How does an antibody grip a surface where greasy patches lie between positive charges? That is the problem posed by this mostly helical site on the core-binding domain of the tyrosine recombinase XerC from Bifidobacterium longum subsp. infantis. Its leucines, methionines and aromatic rings gain from being covered, while the arginines beside them are costly to take out of water.

The target sequence: TQFDGDIDSFVSYLKSNRGLSANTLKAYRADLTACLHLFELRGVTDLNEITLDDLRSWMAVESRDHARSSMARKTVAVRGFFAWAY

The starting antibody Fv: VH: EVQLVESGGGLVQPGGSLRLSCAASGFTFSRNEMHWVRQAPGKGLEWVAYIDPSTGVTSYADSVKGRFTISADTSKNTAYLQMNSLRAEDTAVYYCARELDTLIGWMYIYLDYWGQGTLVTVSS VL: DIQMTQSPSSLSASVGDRVTITCRASQSFYLNLAWYQQKPGKAPKLLIYSVSTLESGVPSRFSGSRSGTDFTLTISSLQPEDFATYYCQQSGDELSPTFGQGTKVEIK

The two are predicted to dock like this:
Amino acid sequence: TQFDGDIDSFVSYLKSNRGLSANTLKAYRADLTACLHLFELRGVTDLNEITLDDLRSWMAVESRDHARSSMARKTVAVRGFFAWAY
Amino acid sequence: EVQLVESGGGLVQPGGSLRLSCAASGFTFSRNEMHWVRQAPGKGLEWVAYIDPSTGVTSYADSVKGRFTISADTSKNTAYLQMNSLRAEDTAVYYCARELDTLIGWMYIYLDYWGQGTLVTVSS
Amino acid sequence: DIQMTQSPSSLSASVGDRVTITCRASQSFYLNLAWYQQKPGKAPKLLIYSVSTLESGVPSRFSGSRSGTDFTLTISSLQPEDFATYYCQQSGDELSPTFGQGTKVEIK
């Protein structure tokens, strides 16, 4: 997808600079891929189009179907990605 | 006018418990992530805990994990910090604070409004 | 973890002086930084976020800058209300802000 390159760069950055485990990086990649793919389906073509309201709404919807520990990981991954990409 | 008002501080013996409250007004509480930050007398700031009221996601500093529980009641626009098994090193002024309500404030956790704090003293 | 080392720990200055305070990050990656002001007996107040963006209502004598892993808060002409303790803060990679140790600015 359009954002896979950005996700790859972020995950590589975390691996090189933060020493996160392979399992953690795999989970972050999956979280980011799902999040950004949903926004692509909604017509997003540029990360700058995504608003805080969009991200909060996505997290609220995800929280209905996921345990709190999974949601905590997703929150860290998504916040970190956007902070890094900014 | 955003306001955050902490309450519930006081003197407690080691091993005791205390619950702090942070009453919020002037913004949409249910959408805004909230933090507790503490400051020991004469010392710097130390982050304690985080909650996202809309998802229930929480996170804790290692120094308090397992002893403190942050929660929120969106019907009362209030965040709470339940502190159990208190130790002398938990003595501090406890502030609640909210994240700056913008994308960049959310991304980097900038804390734009703070309460005035409530003092917790853990002493024999 | 990113550690923030703030210097000096305290300084004495006169009204009208130019004051600089530095925070150094332990690592050089996607860094963004806030500065807070705290007066005795009061809560911290956000002054600057995103390295150099002034929070609403903050006087223009305050400025922030970055050079590599060094971040600087500058007060161009110190006023009586600026005597306080200043903290830097970052949190770019987890849900846990990290604060510098603080710099106390006192009247000479």
């Amino acid at each position: 997808t359009q954002f896979d390159g950005d996700i790859d760069s972020f995950v590589s950055y975390l691996k090189s600079n933060r020493g996160l485990s392979a399992n953690t990086l795999k989970a972050y990649r999956a979280d980011l891929t799902a999040c950004l793919h949903l926004f692509e389906l909604r017509g997003v073509t540029d990360l700058n189009e995504i608003t805080l309201d969009d991200l909060r709404s996505w997290m609220a919807v995800e929280s209905r179907d996921h345990a709190r520990s999974s949601m905590a990981r997703k929150t860290v991954a998504v916040r970190g990605f956007f902070a890094w990409a900014y | 006018e955003v306001q955050l008002v902490e309450s519930g501080g006081g003197l407690v013996q080691p091993g005791g418990s205390l619950r702090l409250s942070c009453a919020a007004s002037g913004f949409t509480f249910s959408r805004n992530e909230m933090h507790w930050v503490r400051q020991a007398p004469g010392k710097g700031l130390e982050w304690v805990a985080y909650i996202d009221p809309s998802t229930g996601v929480t996170s804790y500093a290692d120094s308090v994990k397992g002893r403190f529980t942050i929660s929120a009641d969106t019907s009362k626009n209030t965040a709470y910090l339940q502190m159990n098994s208190l130790r002398a090193e938990d003595t501090a002024v406890y502030y609640c604070a909210r994240e700056l309500d913008t994308l960049i404030g959310w991304m980097y956790i900038y804390l734009d409004y703070w309460g005035q704090g409530t003092l917790v003293t853990v002493s024999s | 973890d990113i550690q923030m080392t703030q210097s000096p720990s305290s300084l004495s200055a006169s009204v009208g002086d130019r004051v600089t305070i530095t925070c150094r990050a332990s690592q050089s990656f996607y860094l963004n930084l806030a500065w807070y002001q705290q007066k005795p007996g009061k809560a911290p107040k956000l002054l600057i976020y995103s390295v150099s963006t002034l929070e609403s209502g903050v006087p223009s004598r305050f400025s922030g800058s970055r050079s590599g892993t060094d971040f600087t808060l500058t007060i161009s002409s110190l006023q009586p209300e600026d005597f306080a303790t200043y903290y830097c803060q970052q949190s770019g990679d987890e849900l846990s802000p990290t604060f510098g140790q603080g710099t106390k600015v006192e009247i000479k």

Binder residues carry the prefix HC for the heavy chain or LC for the light chain, and residues without a prefix belong to the target. Numbering runs sequentially along each chain, not by an antibody scheme. Every structure and every shift in binding here comes from computation, not experiment.

At the start, CDR-H3 lies across L52, L55, M59, F82, A83 and Y86, while acidic heavy-chain residues pair with R56 and R79. CDR-H2 reaches M59, S63, M71 and A72, and the light chain covers the region around Y13 and R18. Each variant is built on, and compared with, the best design so far: the incumbent.

Problem: Is HC T55→I predicted to compromise recognition of the target?

Solution: No, predicted recognition improves, and this variant becomes the incumbent. Both threonine and isoleucine at this CDR-H2 position rest against M59 and S63. With the partners unchanged, the gain plausibly comes from offering the methionine a larger, fully nonpolar surface.

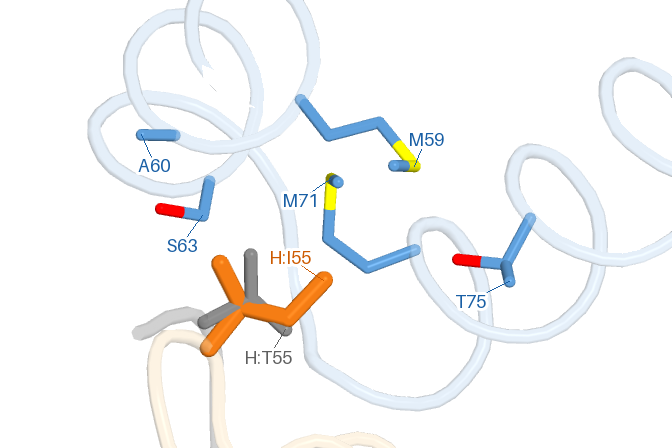
HC T55→I, with the old side chain in gray, the new one in orange, and target residues including M59 and S63 in blue. The close-ups each come from a single predicted structure, whose polar contacts are dashed; a bond that most other predictions lack is treated as absent in the text.

Problem: Would the LC D93→F variant be expected to bind less well than the incumbent?

Solution: No, about as well, so the incumbent stays. This CDR-L3 aspartate forms a salt bridge with R18, whereas phenylalanine nestles among F10, L14, R18, Y28, V76 and G80. Elsewhere, HC W106 loses touch with V78. The new hydrophobic contact may only repay what is given up.

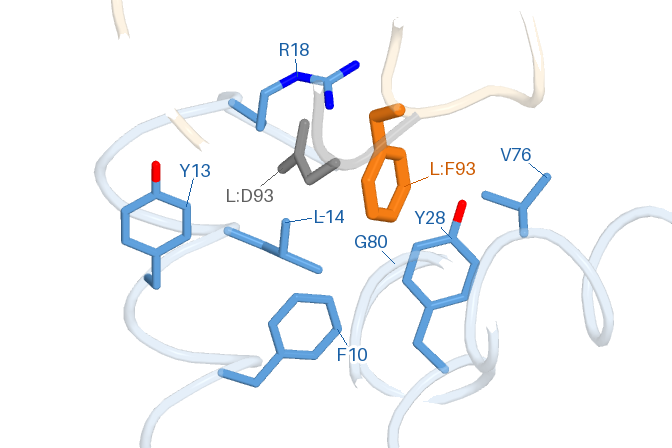
LC D93→F with target residues including F10, L14, R18 and Y28.

Problem: Which word fits the predicted binding of HC W106→V: stronger or weaker?

Solution: Weaker, by a wide margin. The CDR-H3 tryptophan spreads over L52, L55, M59, V78 and R79, with a backbone hydrogen bond to R79. With valine, the complex cannot be modelled reliably, so there are no new contacts to read. Such a small side chain probably cannot span this patch.

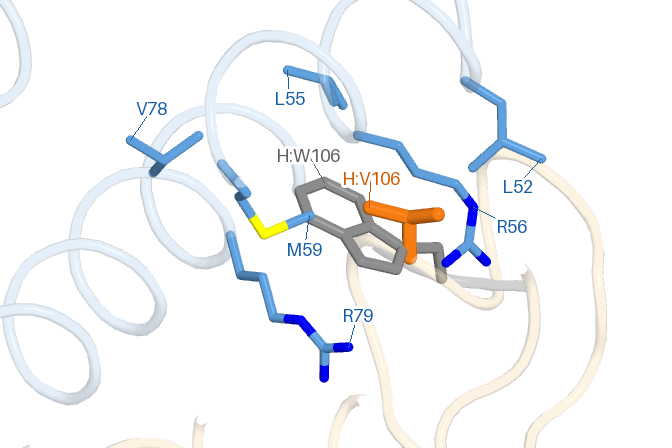
HC W106→V with target residues including L52, L55, M59 and R79.

Problem: Does HC Y50→R compromise recognition in the model?

Solution: No, modelled recognition is essentially unaffected, and the tyrosine stays. From CDR-H2 it hydrogen-bonds to R79, while arginine finds no lasting partner, and the salt bridge from HC E33 to R56 also disappears. The contacts do not explain why these losses cost so little.

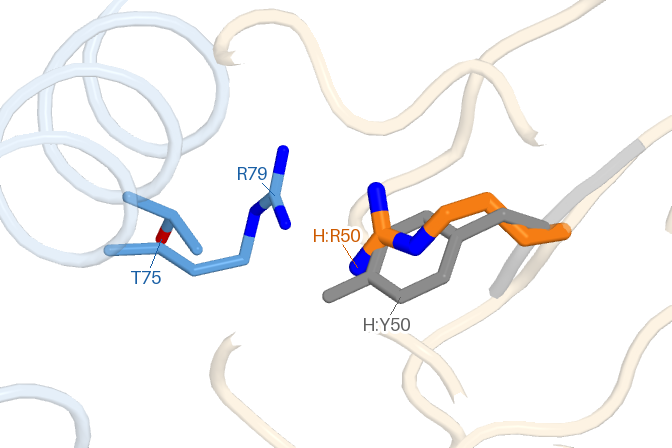
HC Y50→R with target residues T75 and R79.

Problem: Would the HC M107→F variant be predicted to bind less well than the incumbent?

Solution: Yes, far less well. The ring meets the same residues as the CDR-H3 methionine: F82, A83 and Y86. However, HC W106 loses contact with M59, and HC Y50 loses its hydrogen bond to R79. A bulky, rigid ring may fit here only by disturbing its neighbors.

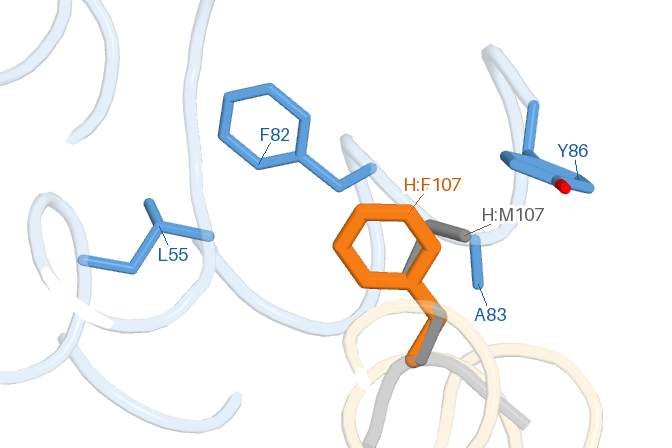
HC M107→F with target residues L55, F82, A83 and Y86.

Problem: Is computed binding stronger or weaker with HC M107→I?

Solution: Stronger, making this the new incumbent. Isoleucine keeps the contacts with F82, A83 and Y86, and the gain comes even though R79 loses its salt bridge to HC E33 and its hydrogen bond to HC Y50. A compact, branched side chain may suit this spot better than flexible methionine or broad phenylalanine.

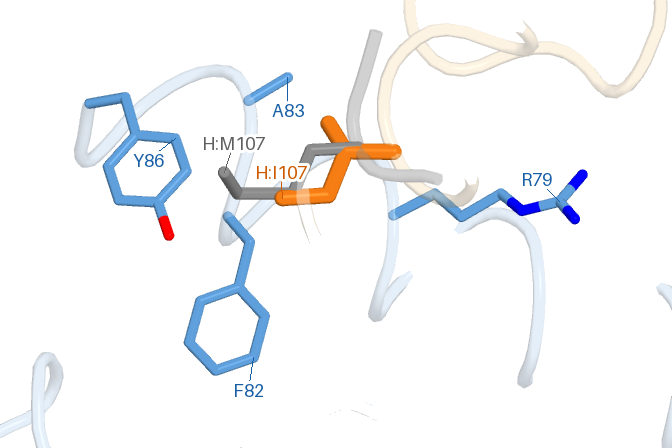
HC M107→I with target residues R79, F82, A83 and Y86.

Problem: Is HC W106→F expected to compromise recognition?

Solution: Yes, predicted recognition suffers, and tryptophan stays. Phenylalanine preserves the backbone hydrogen bond and the contacts with L52, L55, M59 and R79, but no longer reaches V78. The setback is milder than with valine, which suggests that this patch rewards a large aromatic surface.

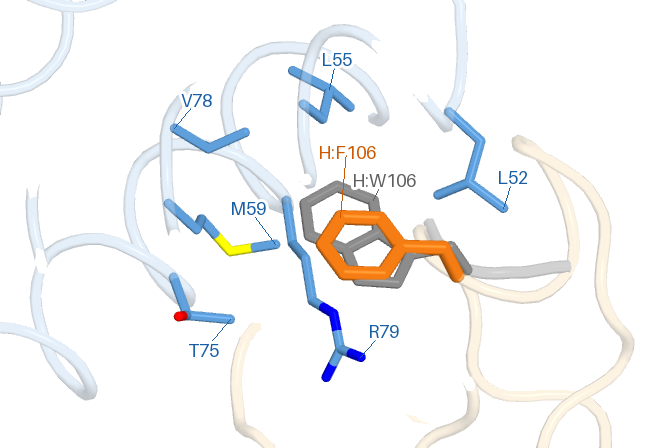
HC W106→F with target residues including L55, M59, V78 and R79.

Problem: Would the LC F29→L variant bind less well than the incumbent in the model?

Solution: No, modelled binding is about the same, and the mutation is not kept. In the incumbent, this CDR-L1 phenylalanine leans on Y13. Leucine touches both Y13 and R18 and adds a backbone hydrogen bond to Y13. The ring appears dispensable, though the added contacts bring no clear benefit.

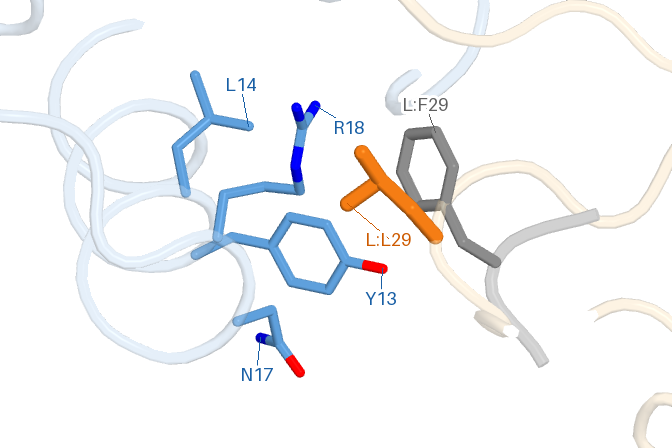
LC F29→L with target residues Y13, L14, N17 and R18.

Problem: Stronger or weaker: what is the prediction for binding with HC D101→W?

Solution: Much weaker. The CDR-H3 aspartate forms a salt bridge with R56, while tryptophan only grazes L52 and R56. A close approach between the positive charges of HC R31 and R56 also vanishes, without rescuing the variant. The likely cost is trading a charge partner for bulk that finds little to hold.

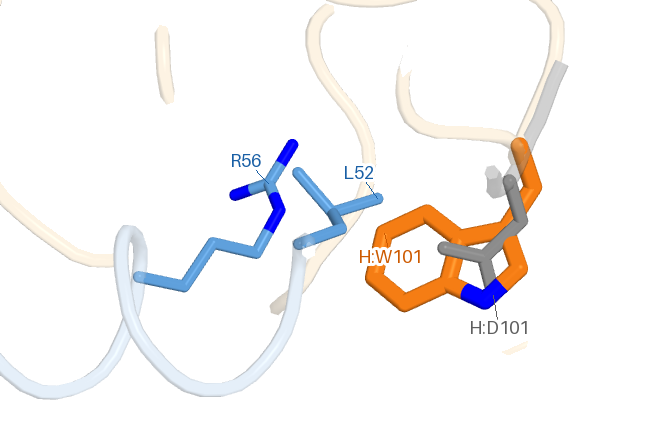
HC D101→W with target residues L52 and R56.

Problem: Do HC Y108→F and HC I109→R together compromise predicted recognition?

Solution: No, it improves, and both CDR-H3 mutations enter the incumbent. HC Y108 touches A83 and hydrogen-bonds to its backbone; phenylalanine gives up that bond and lies against both A83 and Y86. HC I109 hardly reaches R79, whereas arginine presses against it despite their like charges.

Meanwhile, HC E33 switches its salt bridge from R56 to R79, perhaps offsetting the repulsion, and HC W106 loses contact with V78. Neither mutation is tested alone, so the credit belongs to the pair.

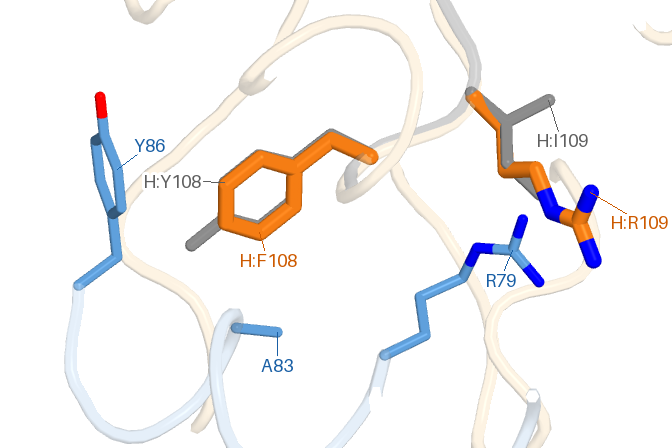
HC Y108→F and HC I109→R with target residues R79, A83 and Y86.

Problem: Would the LC Y30→L variant be expected to bind less well than the incumbent?

Solution: No, about as well, and tyrosine remains. By this stage the CDR-L1 residue simply rests on A83, and leucine does the same. Covering an alanine's methyl group seems to need neither a ring nor a hydroxyl.

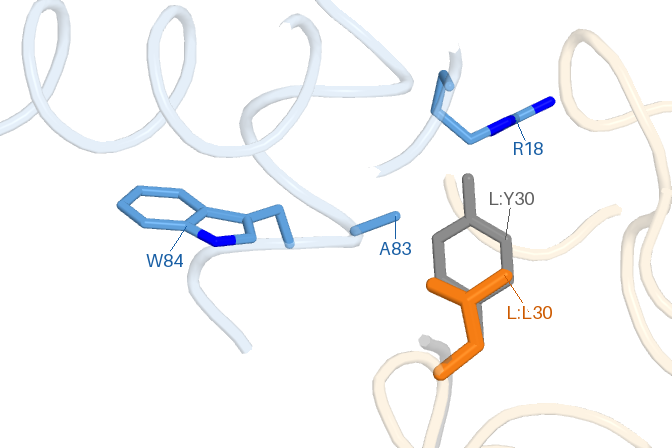
LC Y30→L with target residues R18, A83 and W84.

Problem: Which word describes the computed binding of HC V57→W: stronger or weaker?

Solution: Weaker, and greatly so. The CDR-H2 valine sits against M71 and A72. Tryptophan keeps M71 but exchanges A72 for T75, which suggests that it is too large for the space valine occupies on this helix.

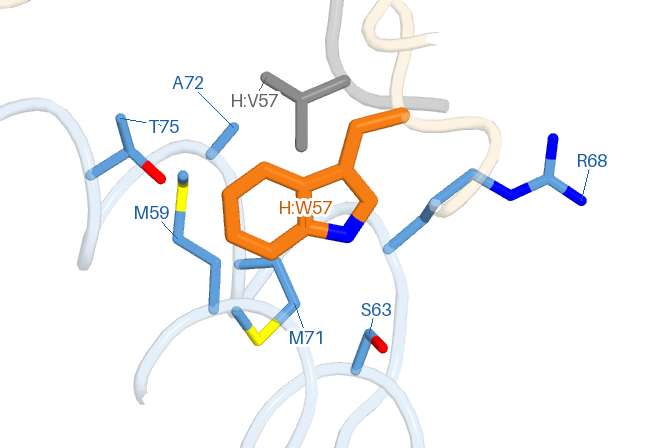
HC V57→W with target residues including M71, A72 and T75.

Problem: Are HC D101→E and LC D93→F together predicted to compromise recognition?

Solution: No, predicted recognition hardly changes, and neither is kept. Glutamate maintains the salt bridge to R56. The light-chain phenylalanine replaces a salt bridge and backbone hydrogen bond to R18 with packing against L14, R18, L20 and Y28. HC L103 also shifts from L52 to L55. Both mutations may be tolerated, although a paired test can hide opposing effects.

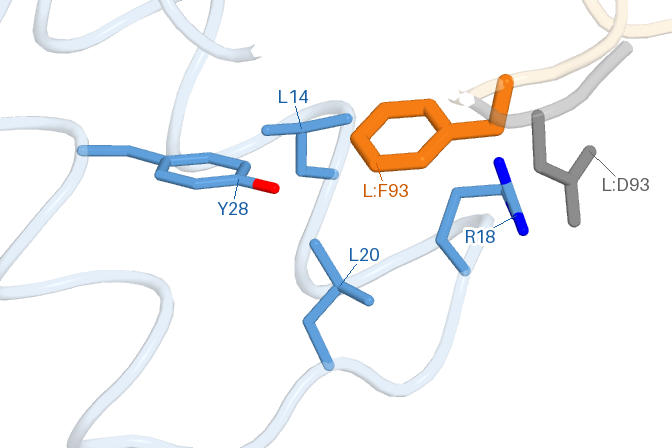
LC D93→F with target residues L14, R18, L20 and Y28.

Problem: Would the LC N32→S variant be predicted to bind less well than the incumbent?

Solution: No, about as well, so nothing changes. Asparagine in CDR-L1 just brushes Y86, and serine makes fuller contact with it. Such a small polar side chain probably buries too little surface to matter.

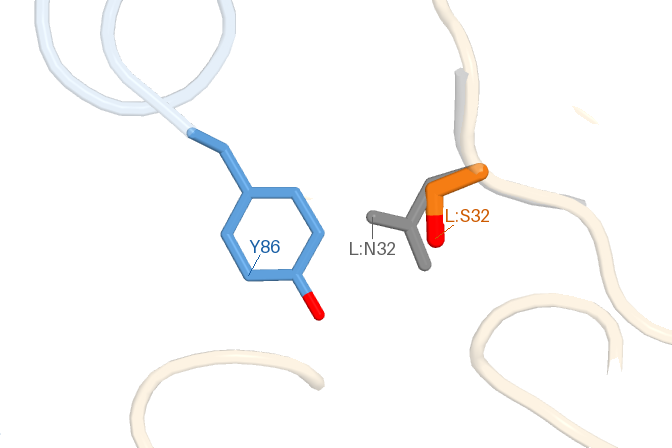
LC N32→S with target residue Y86.

Problem: Is modelled binding stronger or weaker with LC E55→Q?

Solution: Neither; it is about equal, and the incumbent stands. Neither glutamate nor glutamine at this CDR-L2 position engages the target consistently, which is presumably why removing the charge has so little effect.

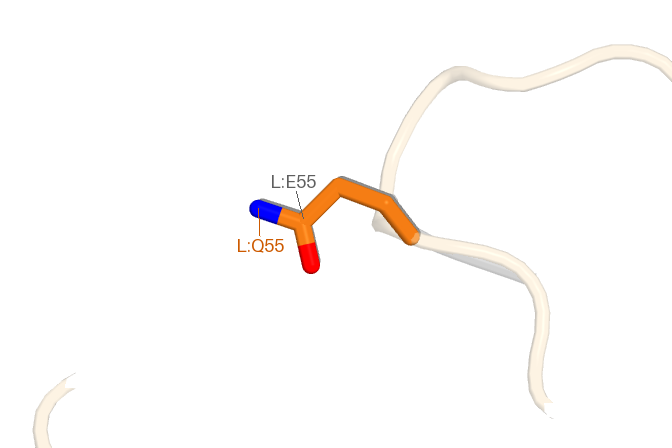
LC E55→Q, with no target residue near enough to be drawn.

Problem: Does LC D93→F, made alone on the current incumbent, compromise predicted recognition?

Solution: No, it is again about unchanged, and aspartate stays. The salt bridge and backbone hydrogen bond to R18 give way to contacts with L14, R18, L20 and Y28, while LC F29 loses touch with R18. Charge pairing and hydrophobic cover appear to be worth about the same here. This also suggests that HC D101→E is close to neutral in the earlier pair.

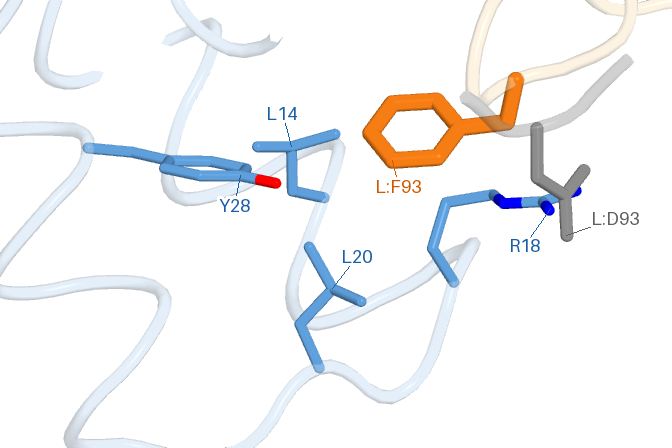
LC D93→F beside target residues L14, R18, L20 and Y28.

Problem: Would the HC I107→K variant be expected to bind less well than the incumbent?

Solution: Yes, far less well. Lysine retains isoleucine's contacts with F82 and A83 but loses Y86. A salt bridge from HC E99 to R79 and renewed contact between HC W106 and V78 do not compensate. The probable penalty is placing a charge on a nonpolar patch.

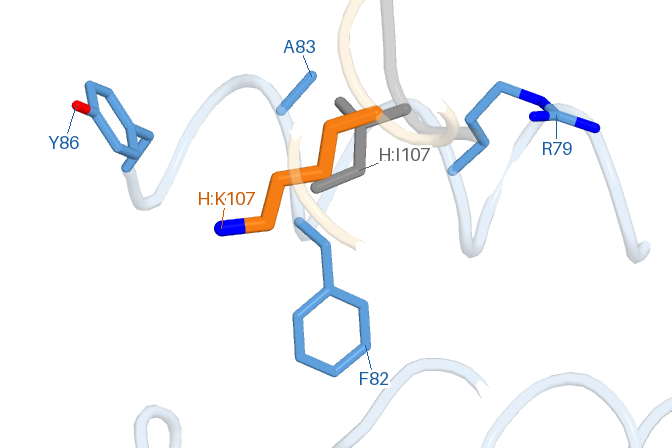
HC I107→K with target residues R79, F82, A83 and Y86.

The best design overall carries HC T55→I, HC M107→I, HC Y108→F and HC I109→R, with the light chain unchanged. It is predicted to bind far better than the starting antibody, and its interface is modelled with confidence.

Its sequence: VH: EVQLVESGGGLVQPGGSLRLSCAASGFTFSRNEMHWVRQAPGKGLEWVAYIDPSIGVTSYADSVKGRFTISADTSKNTAYLQMNSLRAEDTAVYYCARELDTLIGWIFRYLDYWGQGTLVTVSS VL: DIQMTQSPSSLSASVGDRVTITCRASQSFYLNLAWYQQKPGKAPKLLIYSVSTLESGVPSRFSGSRSGTDFTLTISSLQPEDFATYYCQQSGDELSPTFGQGTKVEIK

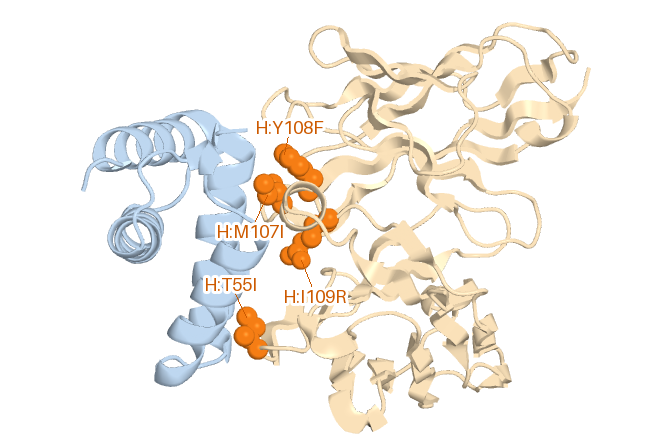
The whole final complex, with the target in pale blue, the binder in pale orange and the side chains that differ from the start as orange spheres.

So what does this target want? The predictions favor a hydrophobic core supplied by the heavy chain, with each side chain sized to its patch. HC 106 does best as tryptophan, spanning L52, L55, M59 and R79. HC 107 favors compact, nonpolar isoleucine against F82, A83 and Y86. In CDR-H2, isoleucine is preferred at HC 55 beside M59, and valine over tryptophan at HC 57 beside M71 and A72.

Around that core, the predictions favor an acidic residue at HC 101 to pair with R56. They also favor HC F108 and HC R109 as a pair, modelled with HC E33 bridging to R79. The light-chain positions tested are more forgiving, and LC 93 can meet the R18 region with either an acid or an aromatic ring.

The changes to avoid, by these predictions, are shrinking HC 106, putting phenylalanine or lysine at HC 107, crowding HC 57 with a large ring, and trading the acid at HC 101 for hydrophobic bulk.